A nanobody against a RelE/StbE family toxin

The starting design was a nanobody (VHH) of 112 residues, modelled against a type II toxin-antitoxin mRNA interferase toxin of the RelE/StbE family from an Omnitrophica bacterium. Nothing here was measured: every structure and every outcome is a prediction. Residues are numbered sequentially along each chain, without an antibody numbering scheme.

Target, possibly one domain of the toxin: MSYILLRAFVKKFDSYRAIEQKTIVEVIDDIKKYFETNQASHGLRIKKLFGKIYEARINIHLRIAFFRNKDVVKFFCLGNHSDIQRCLKSFRKLLK

Starting design: EVQLVESGGGLVQAGGSLRLSCVASGITVSSYSLAWYRQPPGNERDWVATIHRFGADYADSVKGRFTVSRDNAKNTLYLQMNSLEPEDTATYYCWDYDSKIWGQGTLVTVSS

Predicted structure:
């Protein structure tokens, strides 16, 4: 499995405080375990948005959007619902 | 403009070691997800390793033998290749996932 953190995701991640960063990393680790073991940890909430694009909810204000194709997972957006919607528009061009 | 320049390839005996370098410009290796790919003669490019903000991932065929790393001061990505096998013979490429830029490649030949 190759896990990629696109630049936009990393920039957004770096803008959060350390406590939020710790929670984001924990959810990323849970997502990685899920794909490697096919076993979801307790409380992990992943939904398919469309195509090969998924969302994991961290809390009511914070979500991760990622792309999965075979052995590749790309984390491309991080933020609230509005942030995710803006990213989805921009990321569609980057996928081409 | 993003540029990636690989070096360090050559001829090496099976069981030997080699370190490849990928010097980057136009991006900072500390902030990007970068990868090594390889193309064996007459075949498609295969993923070898990825380095990202939180660590590194490896293809099963190279786990325990290859190590990817970076030197942020030199803006350089490395691939340390140990216990080389003839099947490791390929042109090795550096890849940036954000810019979608390949380097020109460096040839590694492993003789039996």
């Amino acid at each position: 499995m190759s896990y990629i953190l696109l630049r936009a995701f990393v920039k957004k991640f770096d803008s959060y405080r350390a406590i939020e960063q710790k929670t984001i990393v924990e959810v990323i680790d849970d997502i990685k375990k899920y794909f490697e073991t096919n076993q979801a940890s307790h409380g992990l909430r992943i939904k398919k948005l469309f195509g090969k694009i998924y969302e994991a909810r961290i809390n009511i204000h914070l979500r991760i959007a990622f792309f999965r194709n075979k052995d590749v997972v790309k984390f491309f957006c991080l933020g609230n619902h509005s942030d995710i919607q803006r990213c989805l528009k921009s990321f569609r061009k980057l996928l081409k | 403009e993003v540029q990636l320049v690989e070096s360090g390839g050559g001829l090496v005996q099976a069981g030997g070691s080699l370190r490849l370098s990928c010097v980057a410009s136009g991006i900072t290796v500390s902030s990007y997800s970068l990868a090594w790919y390889r193309q064996p003669p007459g075949n498609e490019r295969d993923w070898v390793a990825t380095i990202h903000r939180f660590g590194a991932d490896y293809a099963d065929s190279v786990k325990g033998r290859f190590t990817v790393s970076r030197d942020n001061a030199k803006n350089t990505l490395y691939l340390q290749m140990n216990s080389l096998e003839p099947e490791d013979t390929a042109t090795y490429y550096c890849w940036d996932y954000d810019s979608k830029i390949w380097g020109q490649g460096t040839l590694v030949t492993v003789s039996s």

The nanobody lay along the target's N-terminal strand and the following helix. Framework residue W47 rested on target M1 and S2. In CDR1, Y32 lay against target R7, while S33 touched I4 and hydrogen-bonded to the L5 backbone.

In CDR2, T50 hydrogen-bonded to target S2 and D57 to the Y3 backbone, and H52 contacted Y3 and L5. Binder R53 touched target V10 and formed a salt bridge with D14, while F54 sat among target L5, F13, V25 and I28. In CDR3, Y97 covered target I4, D98 met L6 and R7 and bonded to the R7 backbone, and K100 bonded to the backbone of L94 and K96.

Substitutions refer to the nanobody. Each trial was compared with the working design, the best up to that point.

1. S31→A + Y32→F + Y97→T was strongly disfavored by the calculation. S31 had only grazed target R7 and V10, while the tyrosines lay on R7 and I4. The substitutions removed hydroxyls at 31 and 32 and the ring at 97. Lost cover over I4 may have mattered, but the variant had no reliable placement to inspect.

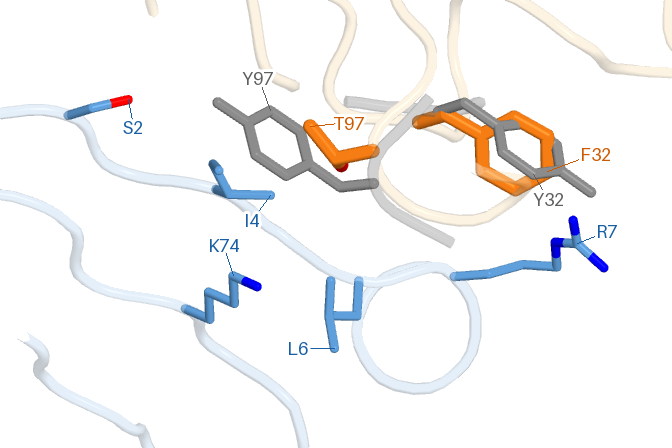
Y97→T and Y32→F near target I4, L6 and R7, with old side chains gray, new ones orange and target residues blue. Throughout, dashed lines are the polar contacts of just the one model drawn; the text follows the consensus of the predictions, so the two can differ.

2. With Y97→R alone, predicted binding was much weaker, and no convincing complex emerged. An aromatic ring on target I4 had become a flexible cation near target K74. Poorer hydrophobic packing and charge repulsion are both plausible causes.

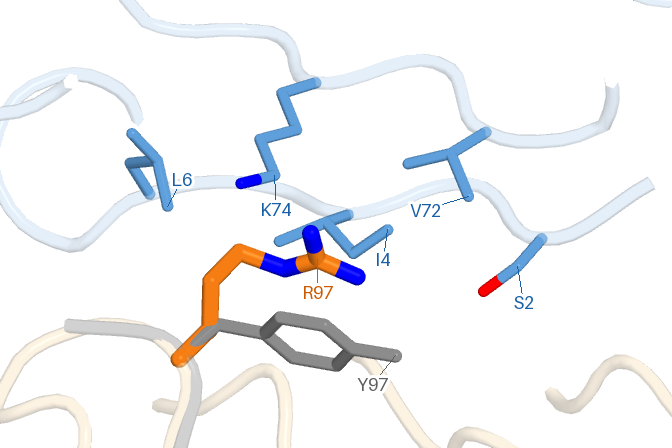
Y97→R overlaid on the earlier pose, near target I4, V72 and K74.

3. Y32→V + T50→I + Y97→N was predicted to bind far worse. It removed the rings lying on target R7 and I4, along with the hydroxyl that bonded to target S2. Any of these losses could explain why the binding arrangement became uncertain.

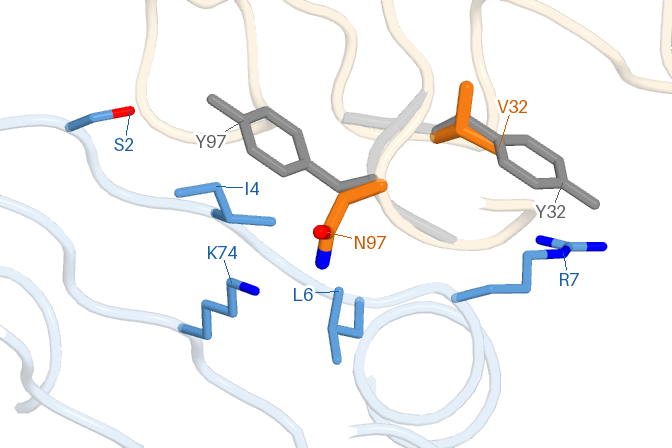
Y97→N and Y32→V overlaid on the earlier pose, near target I4, L6 and R7.

4. T50→S + D98→W + K100→R was expected to hurt greatly. Serine kept a hydroxyl for target S2, and arginine kept the charge that had faced the target's C-terminus. Tryptophan was the most drastic change, replacing a small acid bonded to the target R7 backbone. It is a natural suspect, though it was not tested alone and the variant's position was unresolved.

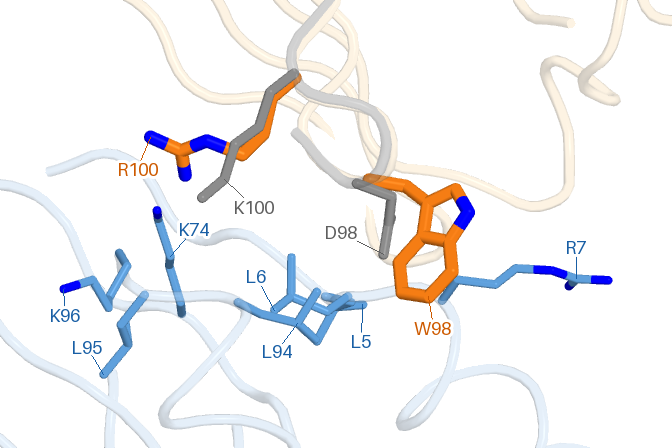
D98→W and K100→R overlaid on the earlier pose, near target L6, R7, L94 and K96.

5. S33→R + T50→P + Y97→V was predicted to destabilize the complex severely, leaving no dependable pose. Arginine may have been too long for the place where serine bonded to the target L5 backbone. Proline also lacked a hydroxyl for target S2, and valine offered less surface to I4.

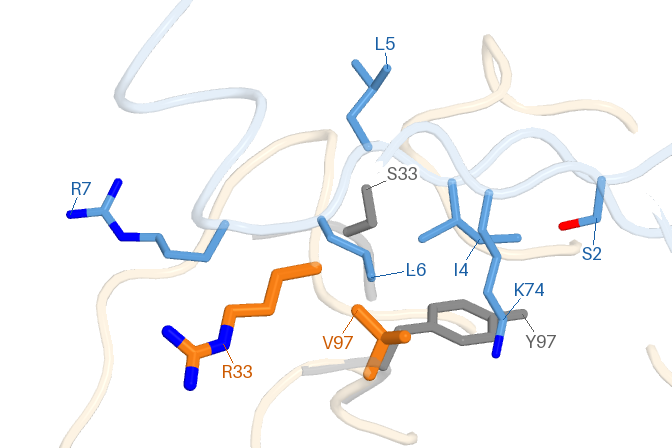
Y97→V and S33→R overlaid on the earlier pose, near target I4, L5 and L6.

6. The calculation heavily disfavored Y32→D + S33→R + Y97→F. Phenylalanine preserved a ring for target I4, and aspartate could in principle have paired with target R7, yet no credible fit was found. Crowding at 33 or loss of the ring at 32 may have outweighed those features.

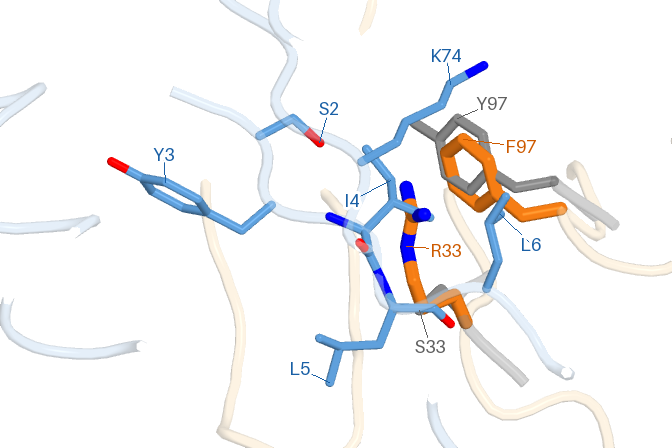
S33→R and Y97→F overlaid on the earlier pose, near target I4, L5 and L6.

7. D57→P made predicted binding far weaker. The aspartate had hydrogen-bonded to the target Y3 backbone. Proline has neither a polar side chain nor a backbone NH, and it restricts the chain, so a lost bond or a distorted CDR2 could account for the poorly defined complex.

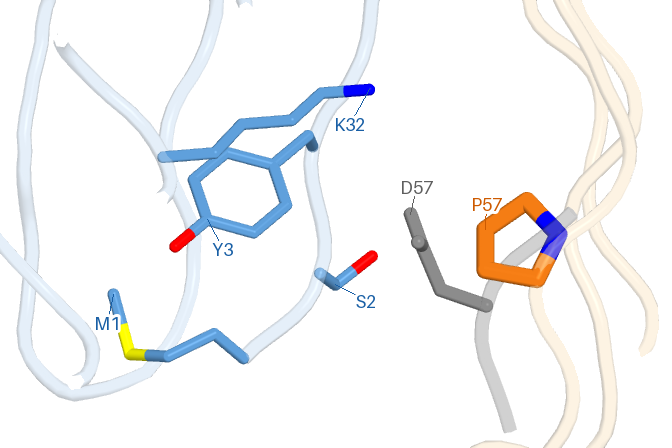
D57→P near target S2, Y3 and K32.

8. S31→W + Y32→I + K100→D was predicted to bind much worse, with no clear orientation on the target. It added bulk beside target R7 and V10, removed the ring on R7, and reversed the charge of the residue bonded to target L94 and K96. These effects could not be separated.

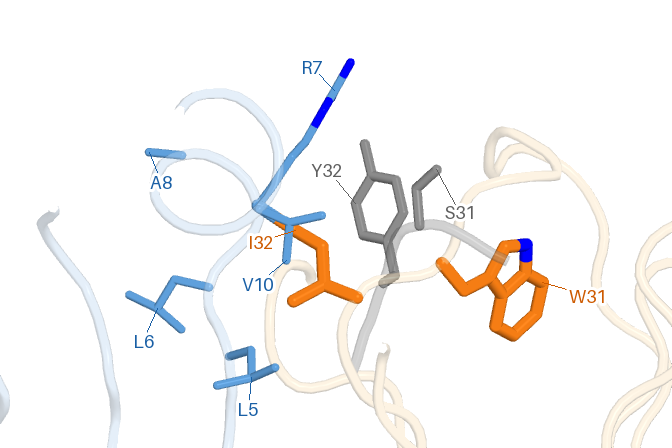
Y32→I and S31→W near target L6, R7 and V10.

9. S33→W by itself was expected to hurt badly. Serine had fitted against target I4 while bonding to the L5 backbone. Such a close approach probably leaves no room for an indole, and the variant found no trustworthy pose.

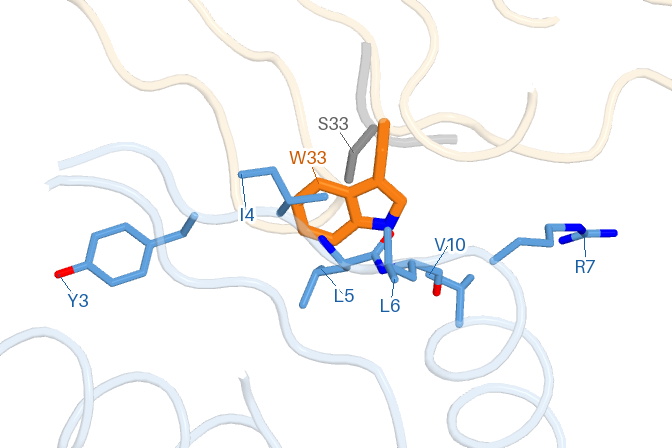
S33→W overlaid on the earlier pose, near target I4, L5 and L6.

10. With H52→T, predicted binding was weaker. Histidine had contacted target Y3 and L5, whereas threonine reached only L5, and binder S33 also lost its packing on target I4. The short, branched side chain seemed unable to span the gap to Y3.

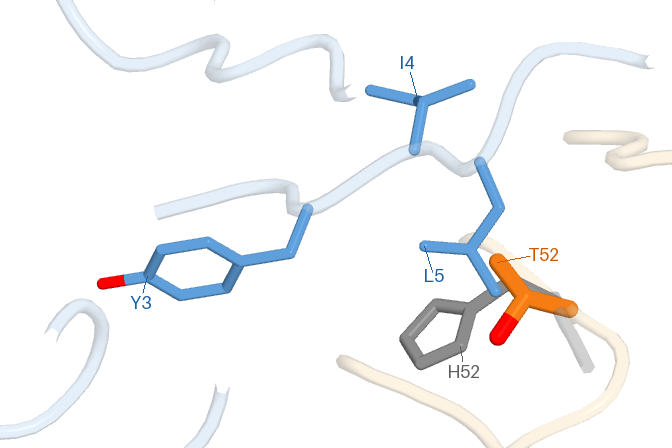
H52→T near target Y3, I4 and L5.

11. S33→Y + D57→L + Y97→V was strongly disfavored by the calculation and gave no reliable complex. Tyrosine enlarged the residue facing the target L5 backbone, leucine removed the carboxylate beside target Y3, and valine reduced the cover over I4. All three positions had been sensitive when changed singly, so each may have contributed. The starting design remained the working design.

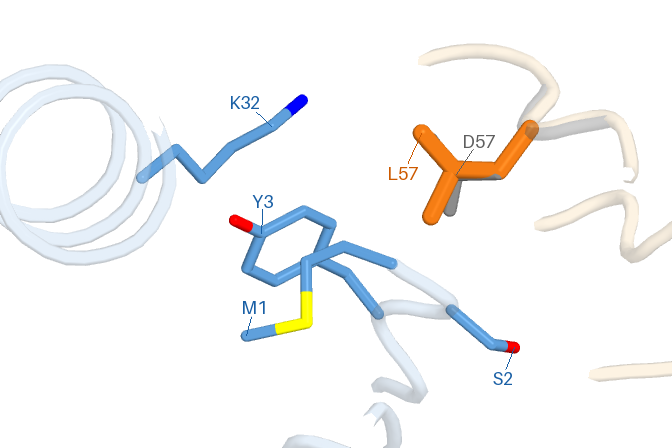
D57→L overlaid on the earlier pose, near target S2, Y3 and K32.

12. S31→R + R53→P + F54→L was predicted to bind better. The salt bridge to target D14 passed from position 53 to the new R31, which also lay on target V10, although it came near the like charge of R7. P53 kept contact with V10. L54 retained target L5 and V25 but gave up F13 and I28. CDR1 may offer a better approach to D14, and proline may steady CDR2, but no substitution was isolated. All three were carried forward.

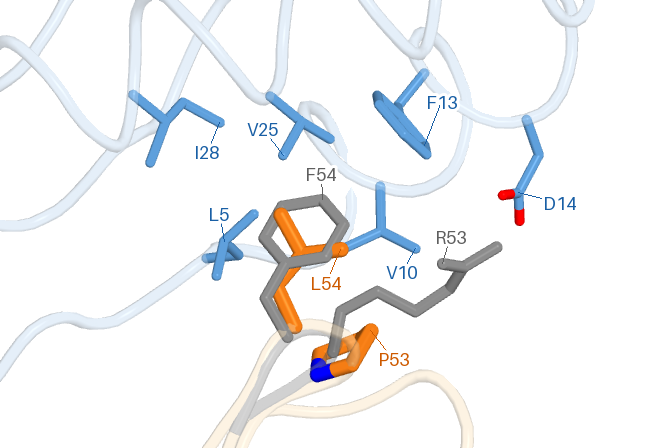
F54→L and R53→P near target L5, V10, F13, D14, V25 and I28.

13. R31→L + P53→R + L54→F was predicted to destabilize the complex markedly. The restored R53 paired with target D14, and F54 regained F13 and I28, but L31 only brushed V10 and D14. Recovering the old CDR2 contacts thus did not make up for what was lost, which suggests that the arrangement of R31, P53 and L54 mattered more than the breadth of hydrophobic contact at 54.

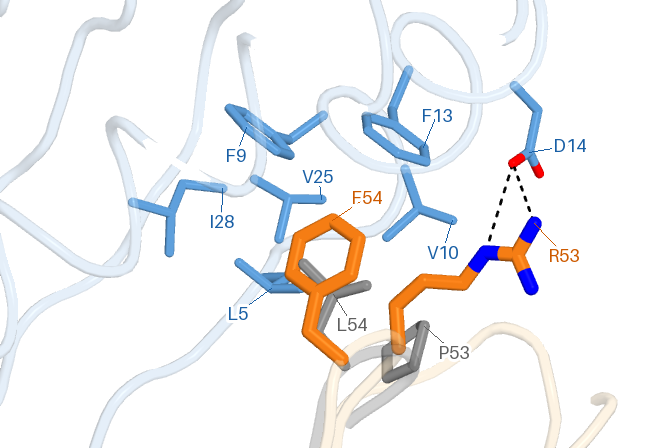
L54→F and P53→R near target V10, F13, D14, V25 and I28.

14. Predicted binding was stronger with Y97→W + S99→N + K100→E. Tryptophan kept target I4 and extended onto V72 and K74, and binder R31 gained a backbone hydrogen bond to target R7. Position 99 had no lasting target contact before or after. K100 had by then only skimmed target L94, and E100 made no persistent contact. The broader ring is the likeliest source of the gain, though it was not tested alone. This variant became the working design.

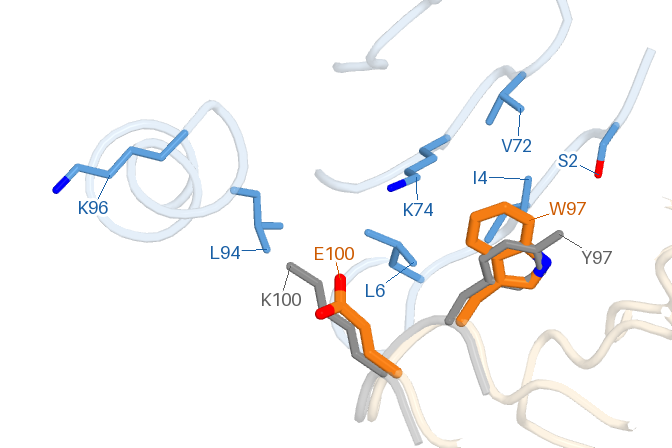
Y97→W and K100→E near target I4, V72, K74, L94 and K96.

15. R31→Y + S33→I + W97→Y was expected to hurt considerably, and its placement was uncertain. It removed the charge paired with target D14, put a branched hydrophobe where serine bonded to the L5 backbone, and shrank the ring spanning target I4, V72 and K74. Each is a plausible cost.

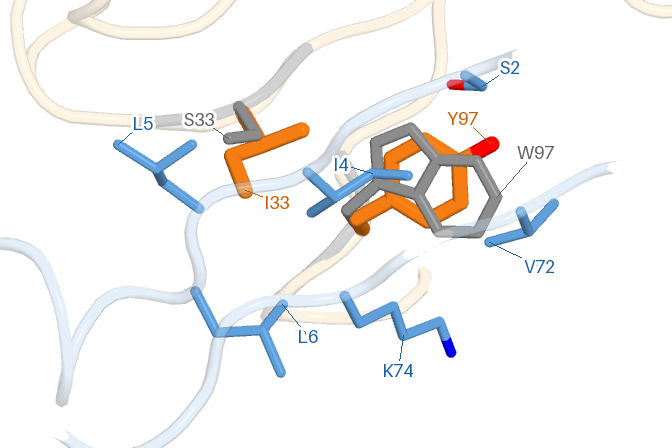
W97→Y and S33→I overlaid on the earlier pose, near target I4, L5, V72 and K74.

16. H52→N was favored by the calculation. In the working design, histidine contacted only target L5. Asparagine kept that contact and added a hydrogen bond to the Y3 backbone. Its amide reaches farther than the threonine hydroxyl of trial 10 and may meet the strand at a better angle than the histidine ring. The substitution was kept.

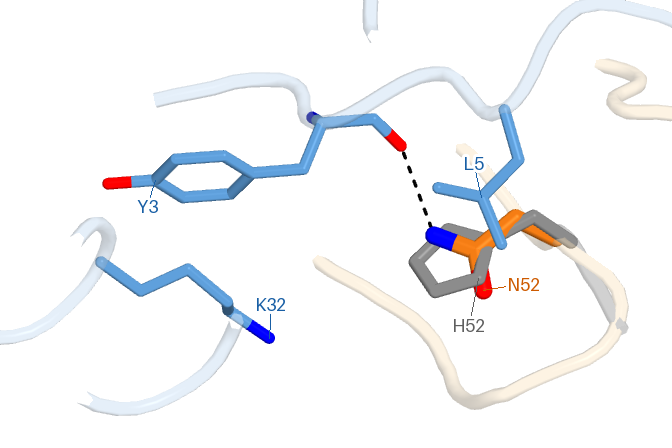
H52→N near target Y3, L5 and K32.

The best design was that of trial 16, carrying S31→R + H52→N + R53→P + F54→L + Y97→W + S99→N + K100→E. It was predicted to bind far better than the start, with a confidently modelled interface. In that model, binder P53 also touched target L5, L54 reached F13, and D57 formed a salt bridge with target K32.

Final design: EVQLVESGGGLVQAGGSLRLSCVASGITVSRYSLAWYRQPPGNERDWVATINPLGADYADSVKGRFTVSRDNAKNTLYLQMNSLEPEDTATYYCWDWDNEIWGQGTLVTVSS

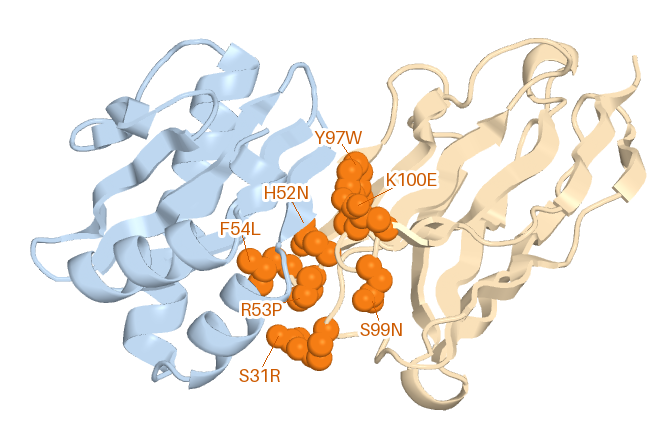
The final complex, with the target pale blue, the nanobody pale orange and side chains that differ from the start as orange spheres.

The predictions favor a binder that meets this target's N-terminal strand with compact polar residues: serine at 33 for the L5 backbone, and asparagine at 52 and aspartate at 57 for the Y3 backbone. Binder Y32, W47, T50 and D98 maintained contacts along target M1 to R7, although their individual importance was not established.

Around that core, the favored combinations placed tryptophan at 97 over target I4, V72 and K74, arginine at 31 toward D14, and proline at 53 and leucine at 54 against the hydrophobic surface of L5, V10, F13 and V25. Positions 99 and 100 needed no steady target contact. The clearest things to avoid, each disfavored on its own, are tryptophan at 33, threonine at 52, proline at 57 and arginine at 97. Every variant with a larger residue at 33 or a non-aromatic one at 97 was also predicted to bind far worse, though most carried other substitutions too.